Side-chain swaps in a nanobody directed at a VOC domain-containing protein

The target is a VOC domain-containing protein.

Target sequence: MTVTKTSVLVLDCAEPAELAEFYSSFLGAEIRVGRDPDFLEIIGHAGFHLAVRRDHGYMPASWPRPESPQEPHLRFMVSREEIDEAERELIALGARPLDTKDNGGPRDTRLYSDPAGHPFTLAVLP

Starting nanobody, numbered sequentially along the chain: DVQLVESGGGLVQPGGSLRLSCAASGFTISDYLMGWFRQAPGKEREFIGAINKGGGVTFYAVSVKGRFTISRDNSKNTLYLQMNSLRPEDTAVYYCAASKRISNLYRGNADYWGQGTLVTVSS

Folding the sequences together gives this model.
Amino acid sequence: MTVTKTSVLVLDCAEPAELAEFYSSFLGAEIRVGRDPDFLEIIGHAGFHLAVRRDHGYMPASWPRPESPQEPHLRFMVSREEIDEAERELIALGARPLDTKDNGGPRDTRLYSDPAGHPFTLAVLP
Amino acid sequence: DVQLVESGGGLVQPGGSLRLSCAASGFTISDYLMGWFRQAPGKEREFIGAINKGGGVTFYAVSVKGRFTISRDNSKNTLYLQMNSLRPEDTAVYYCAASKRISNLYRGNADYWGQGTLVTVSS
Repeated sequence: MTVTKTSVLVLDCAEPAELAEFYSSFLGAEIRVGRDPDFLEIIGHAGFHLAVRRDHGYMPASWPRPESPQEPHLRFMVSREEIDEAERELIALGARPLDTKDNGGPRDTRLYSDPAGHPFTLAVLP
Repeated sequence: DVQLVESGGGLVQPGGSLRLSCAASGFTISDYLMGWFRQAPGKEREFIGAINKGGGVTFYAVSVKGRFTISRDNSKNTLYLQMNSLRPEDTAVYYCAASKRISNLYRGNADYWGQGTLVTVSS
């Protein structure tokens, strides 16, 4: 038997309020501001919990070209019927598409950069 | 002239509710992020929460624990704060504020400030 634990993914960025607004808008999530004004939490449905933190020396890992191998990243799952609309939402909110390959398939996984340069994916629910 | 005028403050018993309004004149709040602050006697001004220009994104201080709800009506040029489950420690002067940048706002730096409305929570 183990001690009950909770977790949060923390993203570093130059402007945490702007990045928090992006994820809050996309996910319909509230933003919580604690004692540290440089650390904001995005609290979504079903236990979703993300935090964004100011790092004064932050450099975008993937800006403008992601040349590194795979990185841990968020994957947002949506239905096949809704994935194109979710993509339009992301682009309108300031995400940048990173996946330019057209293989003739249904594009069931799509790669983007958030406004701070973190890669993430949008994928069709199985 | 630019003004923000808060109203709706008063005396309320613990557990009660109040709704504050902040009416803007001389500028259009649709171009601004709007926020609420409070200051109890002898304490520093405390951020309560903020709302973005379109109203779809809200920021809340952890200290209010989901008891407060911020909304805006851009057509009426008015910001609102619904306060529920009020406690004596919520006693303070409440201020609304406007800023072009959210990071400035929750750090207590705003372009415009209201004059405040007193909320007293007491038996």

Every structure and binding outcome described here comes from computation, and none has been measured.

1. The first mutant carries S103H in CDR3, where the serine only grazes target A17. For this variant, binding to the target probably deteriorates sharply, and the starting design remains the incumbent, the best design so far. The mutant cannot be placed reliably on the target, so its contacts are unknown. An imidazole ring may need more room than this site beside the target helix allows.

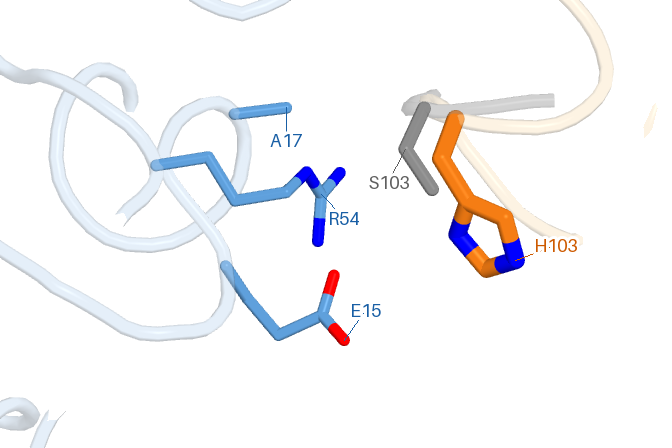
S103H is overlaid on the incumbent's pose near target E15, A17 and R54, with the old side chain gray, the new one orange and target residues blue. Dashes in these pictures mark polar contacts in a single prediction; the text counts only contacts that most of the models share.

2. Y106F removes the hydroxyl from a CDR3 tyrosine that lies against target A17, P37 and L40 and hydrogen-bonds to the P37 backbone. Within the binder, this change is predicted to leave affinity about the same, and it is not kept. The phenylalanine contacts target V33, P37 and L40, while binder I102 loses touch with target A17. The hydroxyl's hydrogen bond therefore seems to bring little net benefit.

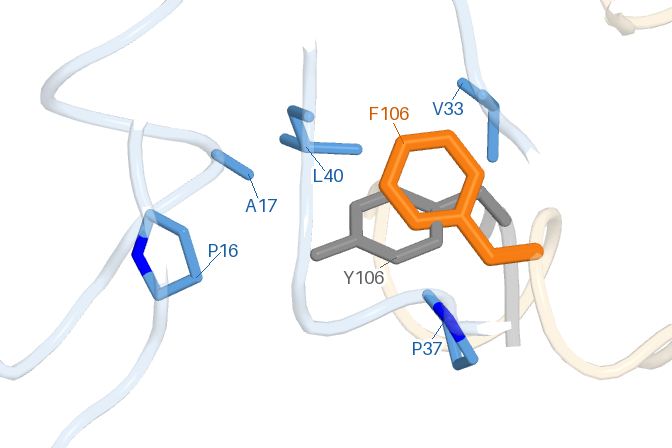
Y106F is shown with target P16, A17, V33, P37 and L40.

3. V57N replaces a CDR2 valine that rests on the helical target residues E21, S24 and S25. When introduced into this binder, it is predicted to impair binding severely, so the incumbent stands. No dependable model of the complex emerges. Asparagine is close to valine in size but polar, which suggests that this face of the helix prefers a nonpolar partner.

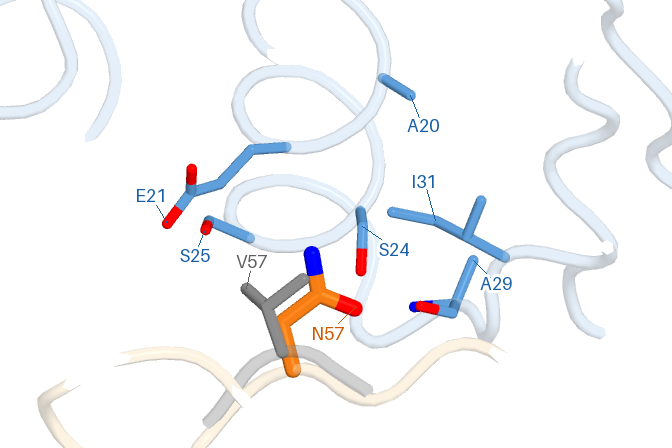
V57N is superimposed on the incumbent's pose, with target residues including E21, S24 and S25.

4. R107Y alters a CDR3 arginine that touches target P37, forms a salt bridge with target D38 and lies near the like-charged target R54. For this variant, binding probably deteriorates, and the arginine stays. The binding geometry is too uncertain to assign contacts to the tyrosine. A neutral side chain cannot form the salt bridge, however, and that loss plausibly outweighs any relief from repulsion by R54.

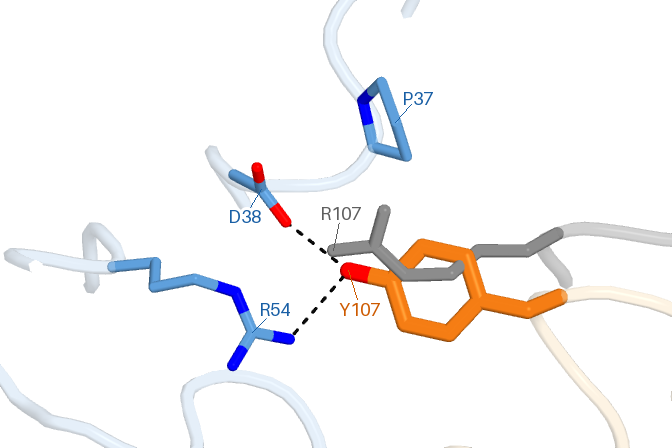
R107Y is shown with target P37, D38 and R54.

5. Y106L puts leucine in place of the tyrosine that contacts target A17, P37 and L40 and bonds to the P37 backbone. Within the binder, this change greatly increases predicted affinity, and the mutant becomes the incumbent. The leucine settles against target V33 and L40, giving up A17, P37 and the hydrogen bond. Since phenylalanine brings no gain, removal of the hydroxyl is an unlikely explanation. A smaller, branched side chain probably fits this aliphatic patch better than a flat ring does.

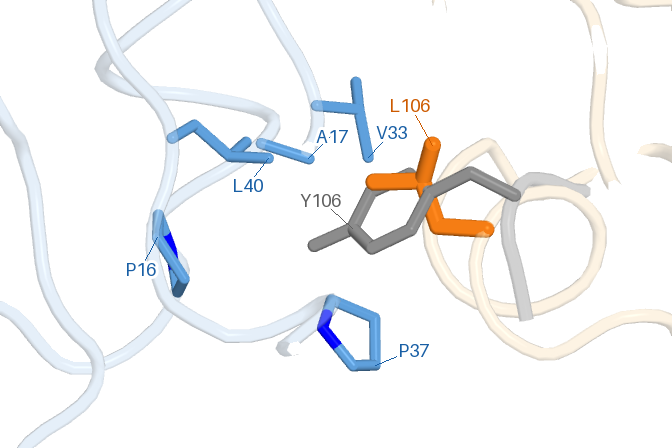
Y106L appears beside target P16, A17, V33, P37 and L40.

6. R101S shortens a CDR3 arginine that makes only glancing contact with target E15. When introduced into this binder, it is expected to improve binding, and it is carried forward with Y106L. The serine has no persistent contact with the target, so the contacts do not explain the gain. An indirect effect on the shape of the loop is possible.

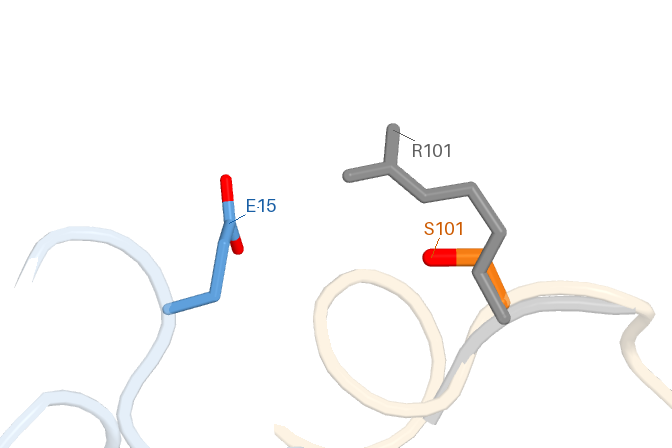
R101S is shown with target E15.

7. V57H places a histidine where the binder's valine meets target E21, S24 and S25. For this variant, binding probably deteriorates a great deal, and the valine is retained. The histidine touches E21 and S25 and hydrogen-bonds to S25, but no longer meets S24. Elsewhere, binder F59 reaches target A17 and binder S103 bonds to target R54, while the backbone hydrogen bond between binder T58 and target I31 disappears. Together with V57N, this suggests that the site needs a compact nonpolar residue and that added hydrogen bonds do not compensate for a poorer fit.

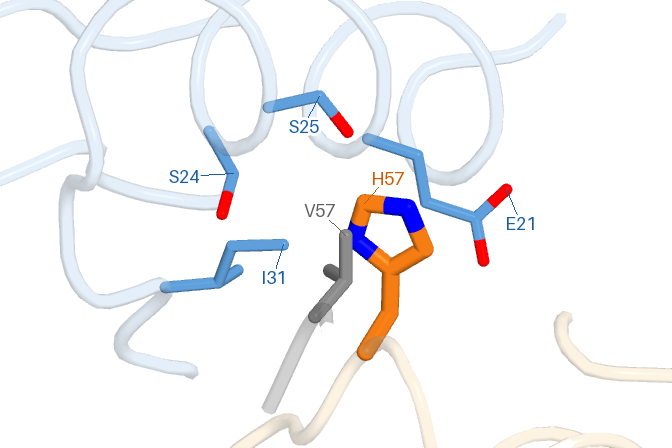
V57H is drawn with target E21, S24, S25 and I31.

8. L106M exchanges the leucine lying on target V33 and L40 for an unbranched side chain. Within the binder, this change decreases computed affinity, and the incumbent is unchanged. Methionine touches the same target residues, while target E21 gains a hydrogen bond from binder N52 and loses contact with binder F59. The contacts offer no clear cause, although the more flexible methionine may cost more to hold in place.

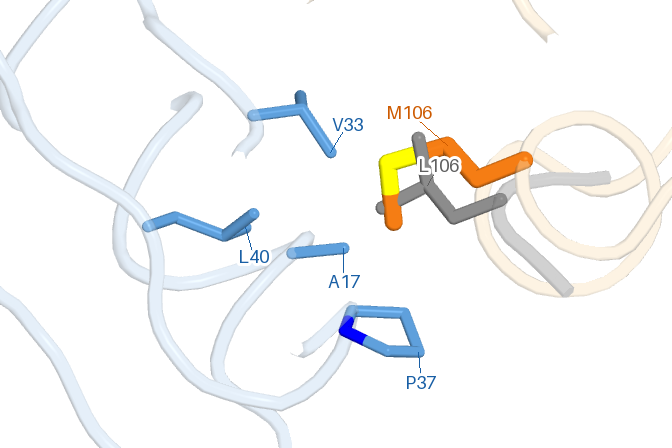
L106M is shown with target A17, V33, P37 and L40.

9. L106F substitutes an aromatic ring for the same leucine, whose partners are target V33 and L40. When introduced into this binder, it is predicted to impair binding strongly, so the leucine stays. Phenylalanine keeps both partners and adds target P37. Binder V57 and I102 lose their respective contacts with target S24 and A17, and binder R107 is no longer close to target R54. The ring may be accommodated at the expense of packing elsewhere.

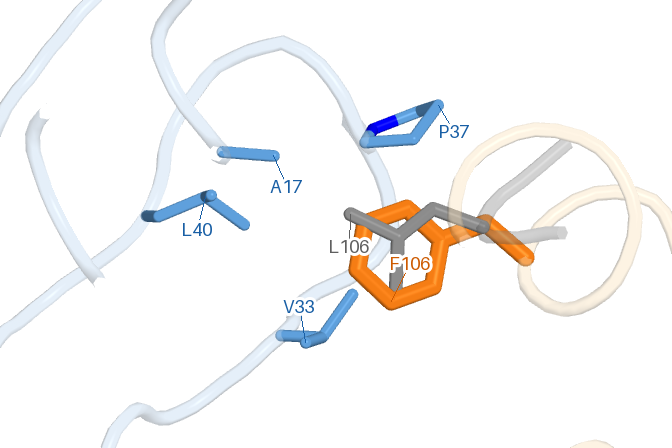
L106F appears with target A17, V33, P37 and L40.

10. F59S removes a CDR2 ring that, in the incumbent, covers target E21, I31 and V33. For this variant, binding probably deteriorates steeply, and the swap is set aside. The modelling yields no trustworthy arrangement of the two chains. Serine is small and polar, and presumably leaves the hydrophobic strand residues I31 and V33 poorly covered.

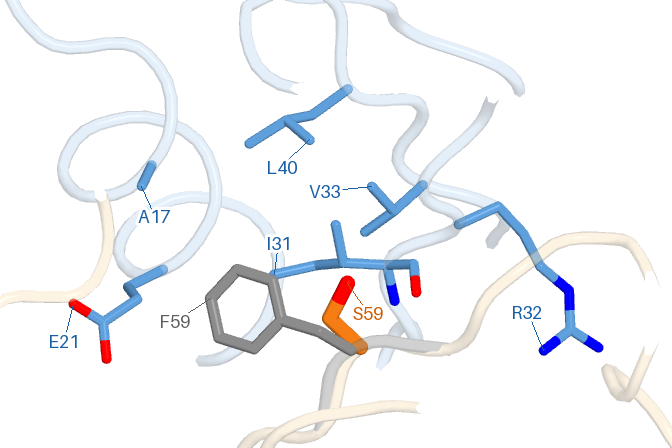
F59S is overlaid on the incumbent's pose, with target residues including E21, I31 and V33.

11. R107M replaces the arginine that rests on target P37 and pairs with target D38, near target R54. Within the binder, this change greatly decreases predicted affinity and is not adopted. Methionine preserves the P37 contact but not the salt bridge, and binder F59 loses touch with target E21. Because a long neutral chain and a neutral ring both fare worse than arginine, the charge pairing with D38 is probably what matters here.

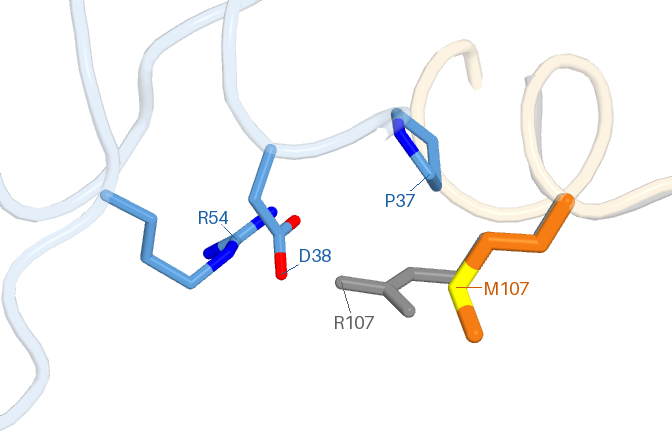
R107M is shown with target P37, D38 and R54.

12. L33Y changes a leucine in the binder's CDR1 that has no consistent contact with the target. When introduced into this binder, it is predicted to improve binding, and it joins Y106L and R101S in the incumbent. The tyrosine lies against target E21 and hydrogen-bonds to it. Binder N52 also bonds to E21, while target E18 gains packing from binder I102 and a hydrogen bond from binder S103. Contacts between binder F59 and target E21, and between binder L106 and target V33, are lost. The likely benefit is fuller engagement of the helix glutamates, with tyrosine supplying reach and a hydrogen-bond donor that leucine lacks.

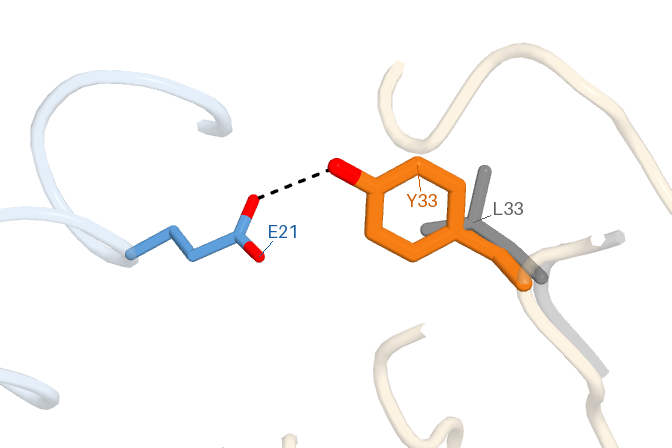
L33Y is drawn beside target E21.

13. T58R lengthens a CDR2 threonine that, in the incumbent, only brushes target I31. For this variant, binding probably persists essentially unchanged, and the threonine is kept. The arginine forms a backbone-to-backbone hydrogen bond with I31, which requires no particular side chain. Its charged end finds no partner on the target, which may explain the tolerance.

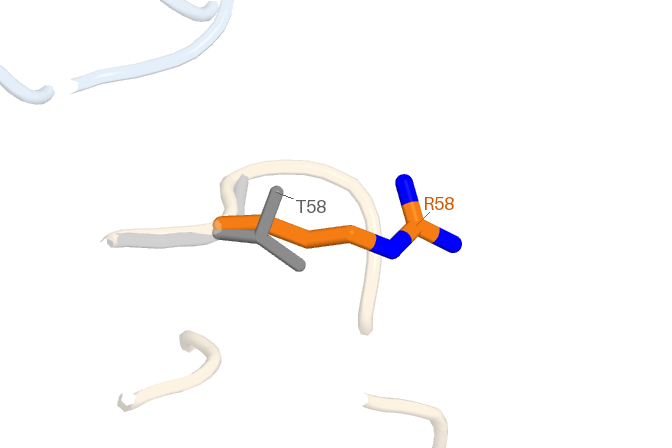
T58R is shown alone, as no target residue is near enough to be drawn.

14. N52R introduces a positive charge in place of the CDR2 asparagine that hydrogen-bonds to target E21. Within the binder, this change lowers modelled affinity, and the incumbent stands. The arginine touches E21 but forms neither a hydrogen bond nor a salt bridge with it. Binder F59 and L106 regain target E21 and V33, respectively, whereas binder V57 loses target S25, and binder I102 and S103 lose target E18. Despite its complementary charge, arginine appears too long to pair with the glutamate from this position.

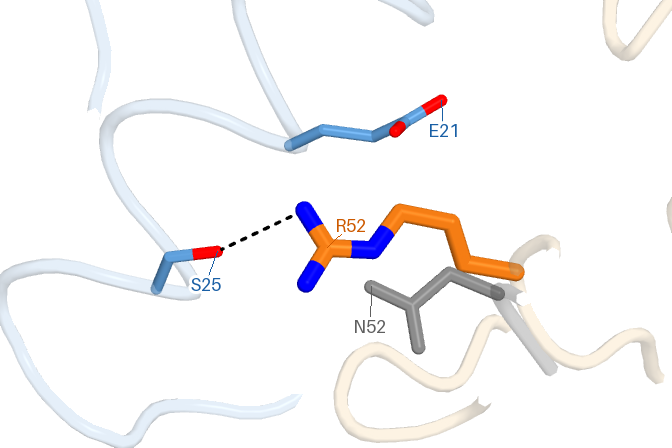
N52R is shown with target E21 and S25.

15. L106F is now made in the incumbent carrying L33Y, where the leucine touches only target L40. When introduced into this binder, it is again predicted to impair binding severely and is not kept. The ring contacts target V33, P37 and L40, and binder F59 regains target E21, but binder I102 and S103 both lose target E18. As in mutant 9, extra contacts at the ring coincide with losses on the helix, suggesting that its bulk disturbs how the nanobody sits.

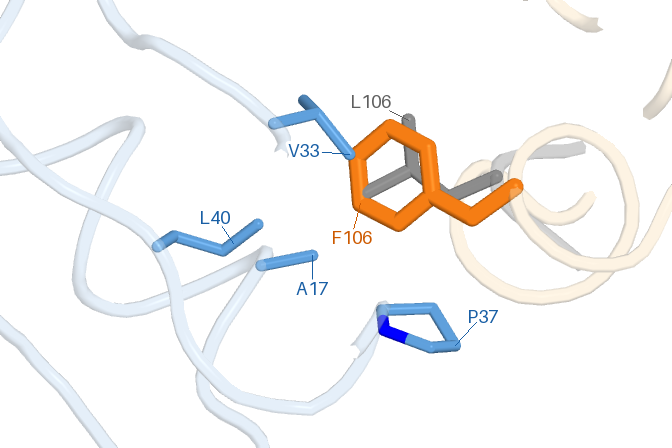
L106F in the L33Y background is drawn with target A17, V33, P37 and L40.

The best design in the series is mutant 12, which carries L33Y+R101S+Y106L. It is predicted to bind far better than the starting nanobody, and its interface is modelled with confidence.

Final sequence: DVQLVESGGGLVQPGGSLRLSCAASGFTISDYYMGWFRQAPGKEREFIGAINKGGGVTFYAVSVKGRFTISRDNSKNTLYLQMNSLRPEDTAVYYCAASKSISNLLRGNADYWGQGTLVTVSS

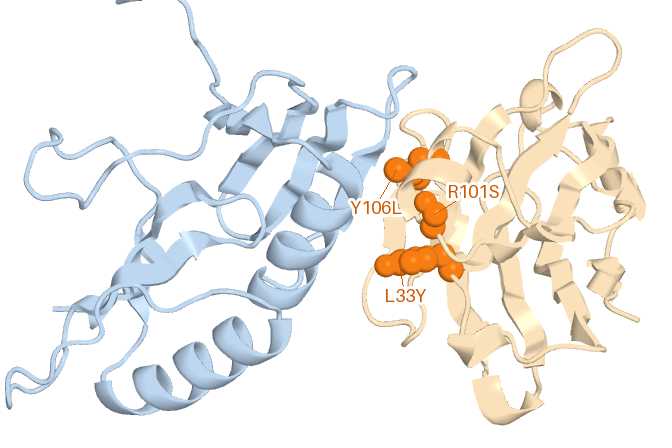
The whole final complex is shown with the target pale blue, the binder pale orange and the side chains of L33Y+R101S+Y106L as orange spheres.

The predictions favor a binder that engages the target's helix, strand and loop together. On the helix, target E21 takes neutral hydrogen-bond donors from binder Y33 and N52, and target S24 and S25 are covered by the compact, nonpolar binder V57. Binder I102 lies on target A17 and E18, with the small binder S103 bonding to E18. Along the strand, target I31 and V33 pair with the backbone of binder Y60 and V62 and receive aromatic cover from binder F59, aided at V33 by binder F47. The roles of F47, Y60, V62 and I102 rest on modelled contacts alone, since none is varied. Near the loop, target L40 is best matched by leucine at binder position 106, and target D38 by arginine at 107. Serine is preferred to arginine at binder position 101, while position 58 accepts either threonine or arginine.

On the binder, the predictions argue against aromatic rings or methionine at 106, a neutral residue at 107, polar replacements at 57, loss of the ring at 59, and bulkier residues at 52 or 103. Across these mutants, side-chain size and shape appear to be a better guide to predicted binding than added contacts alone.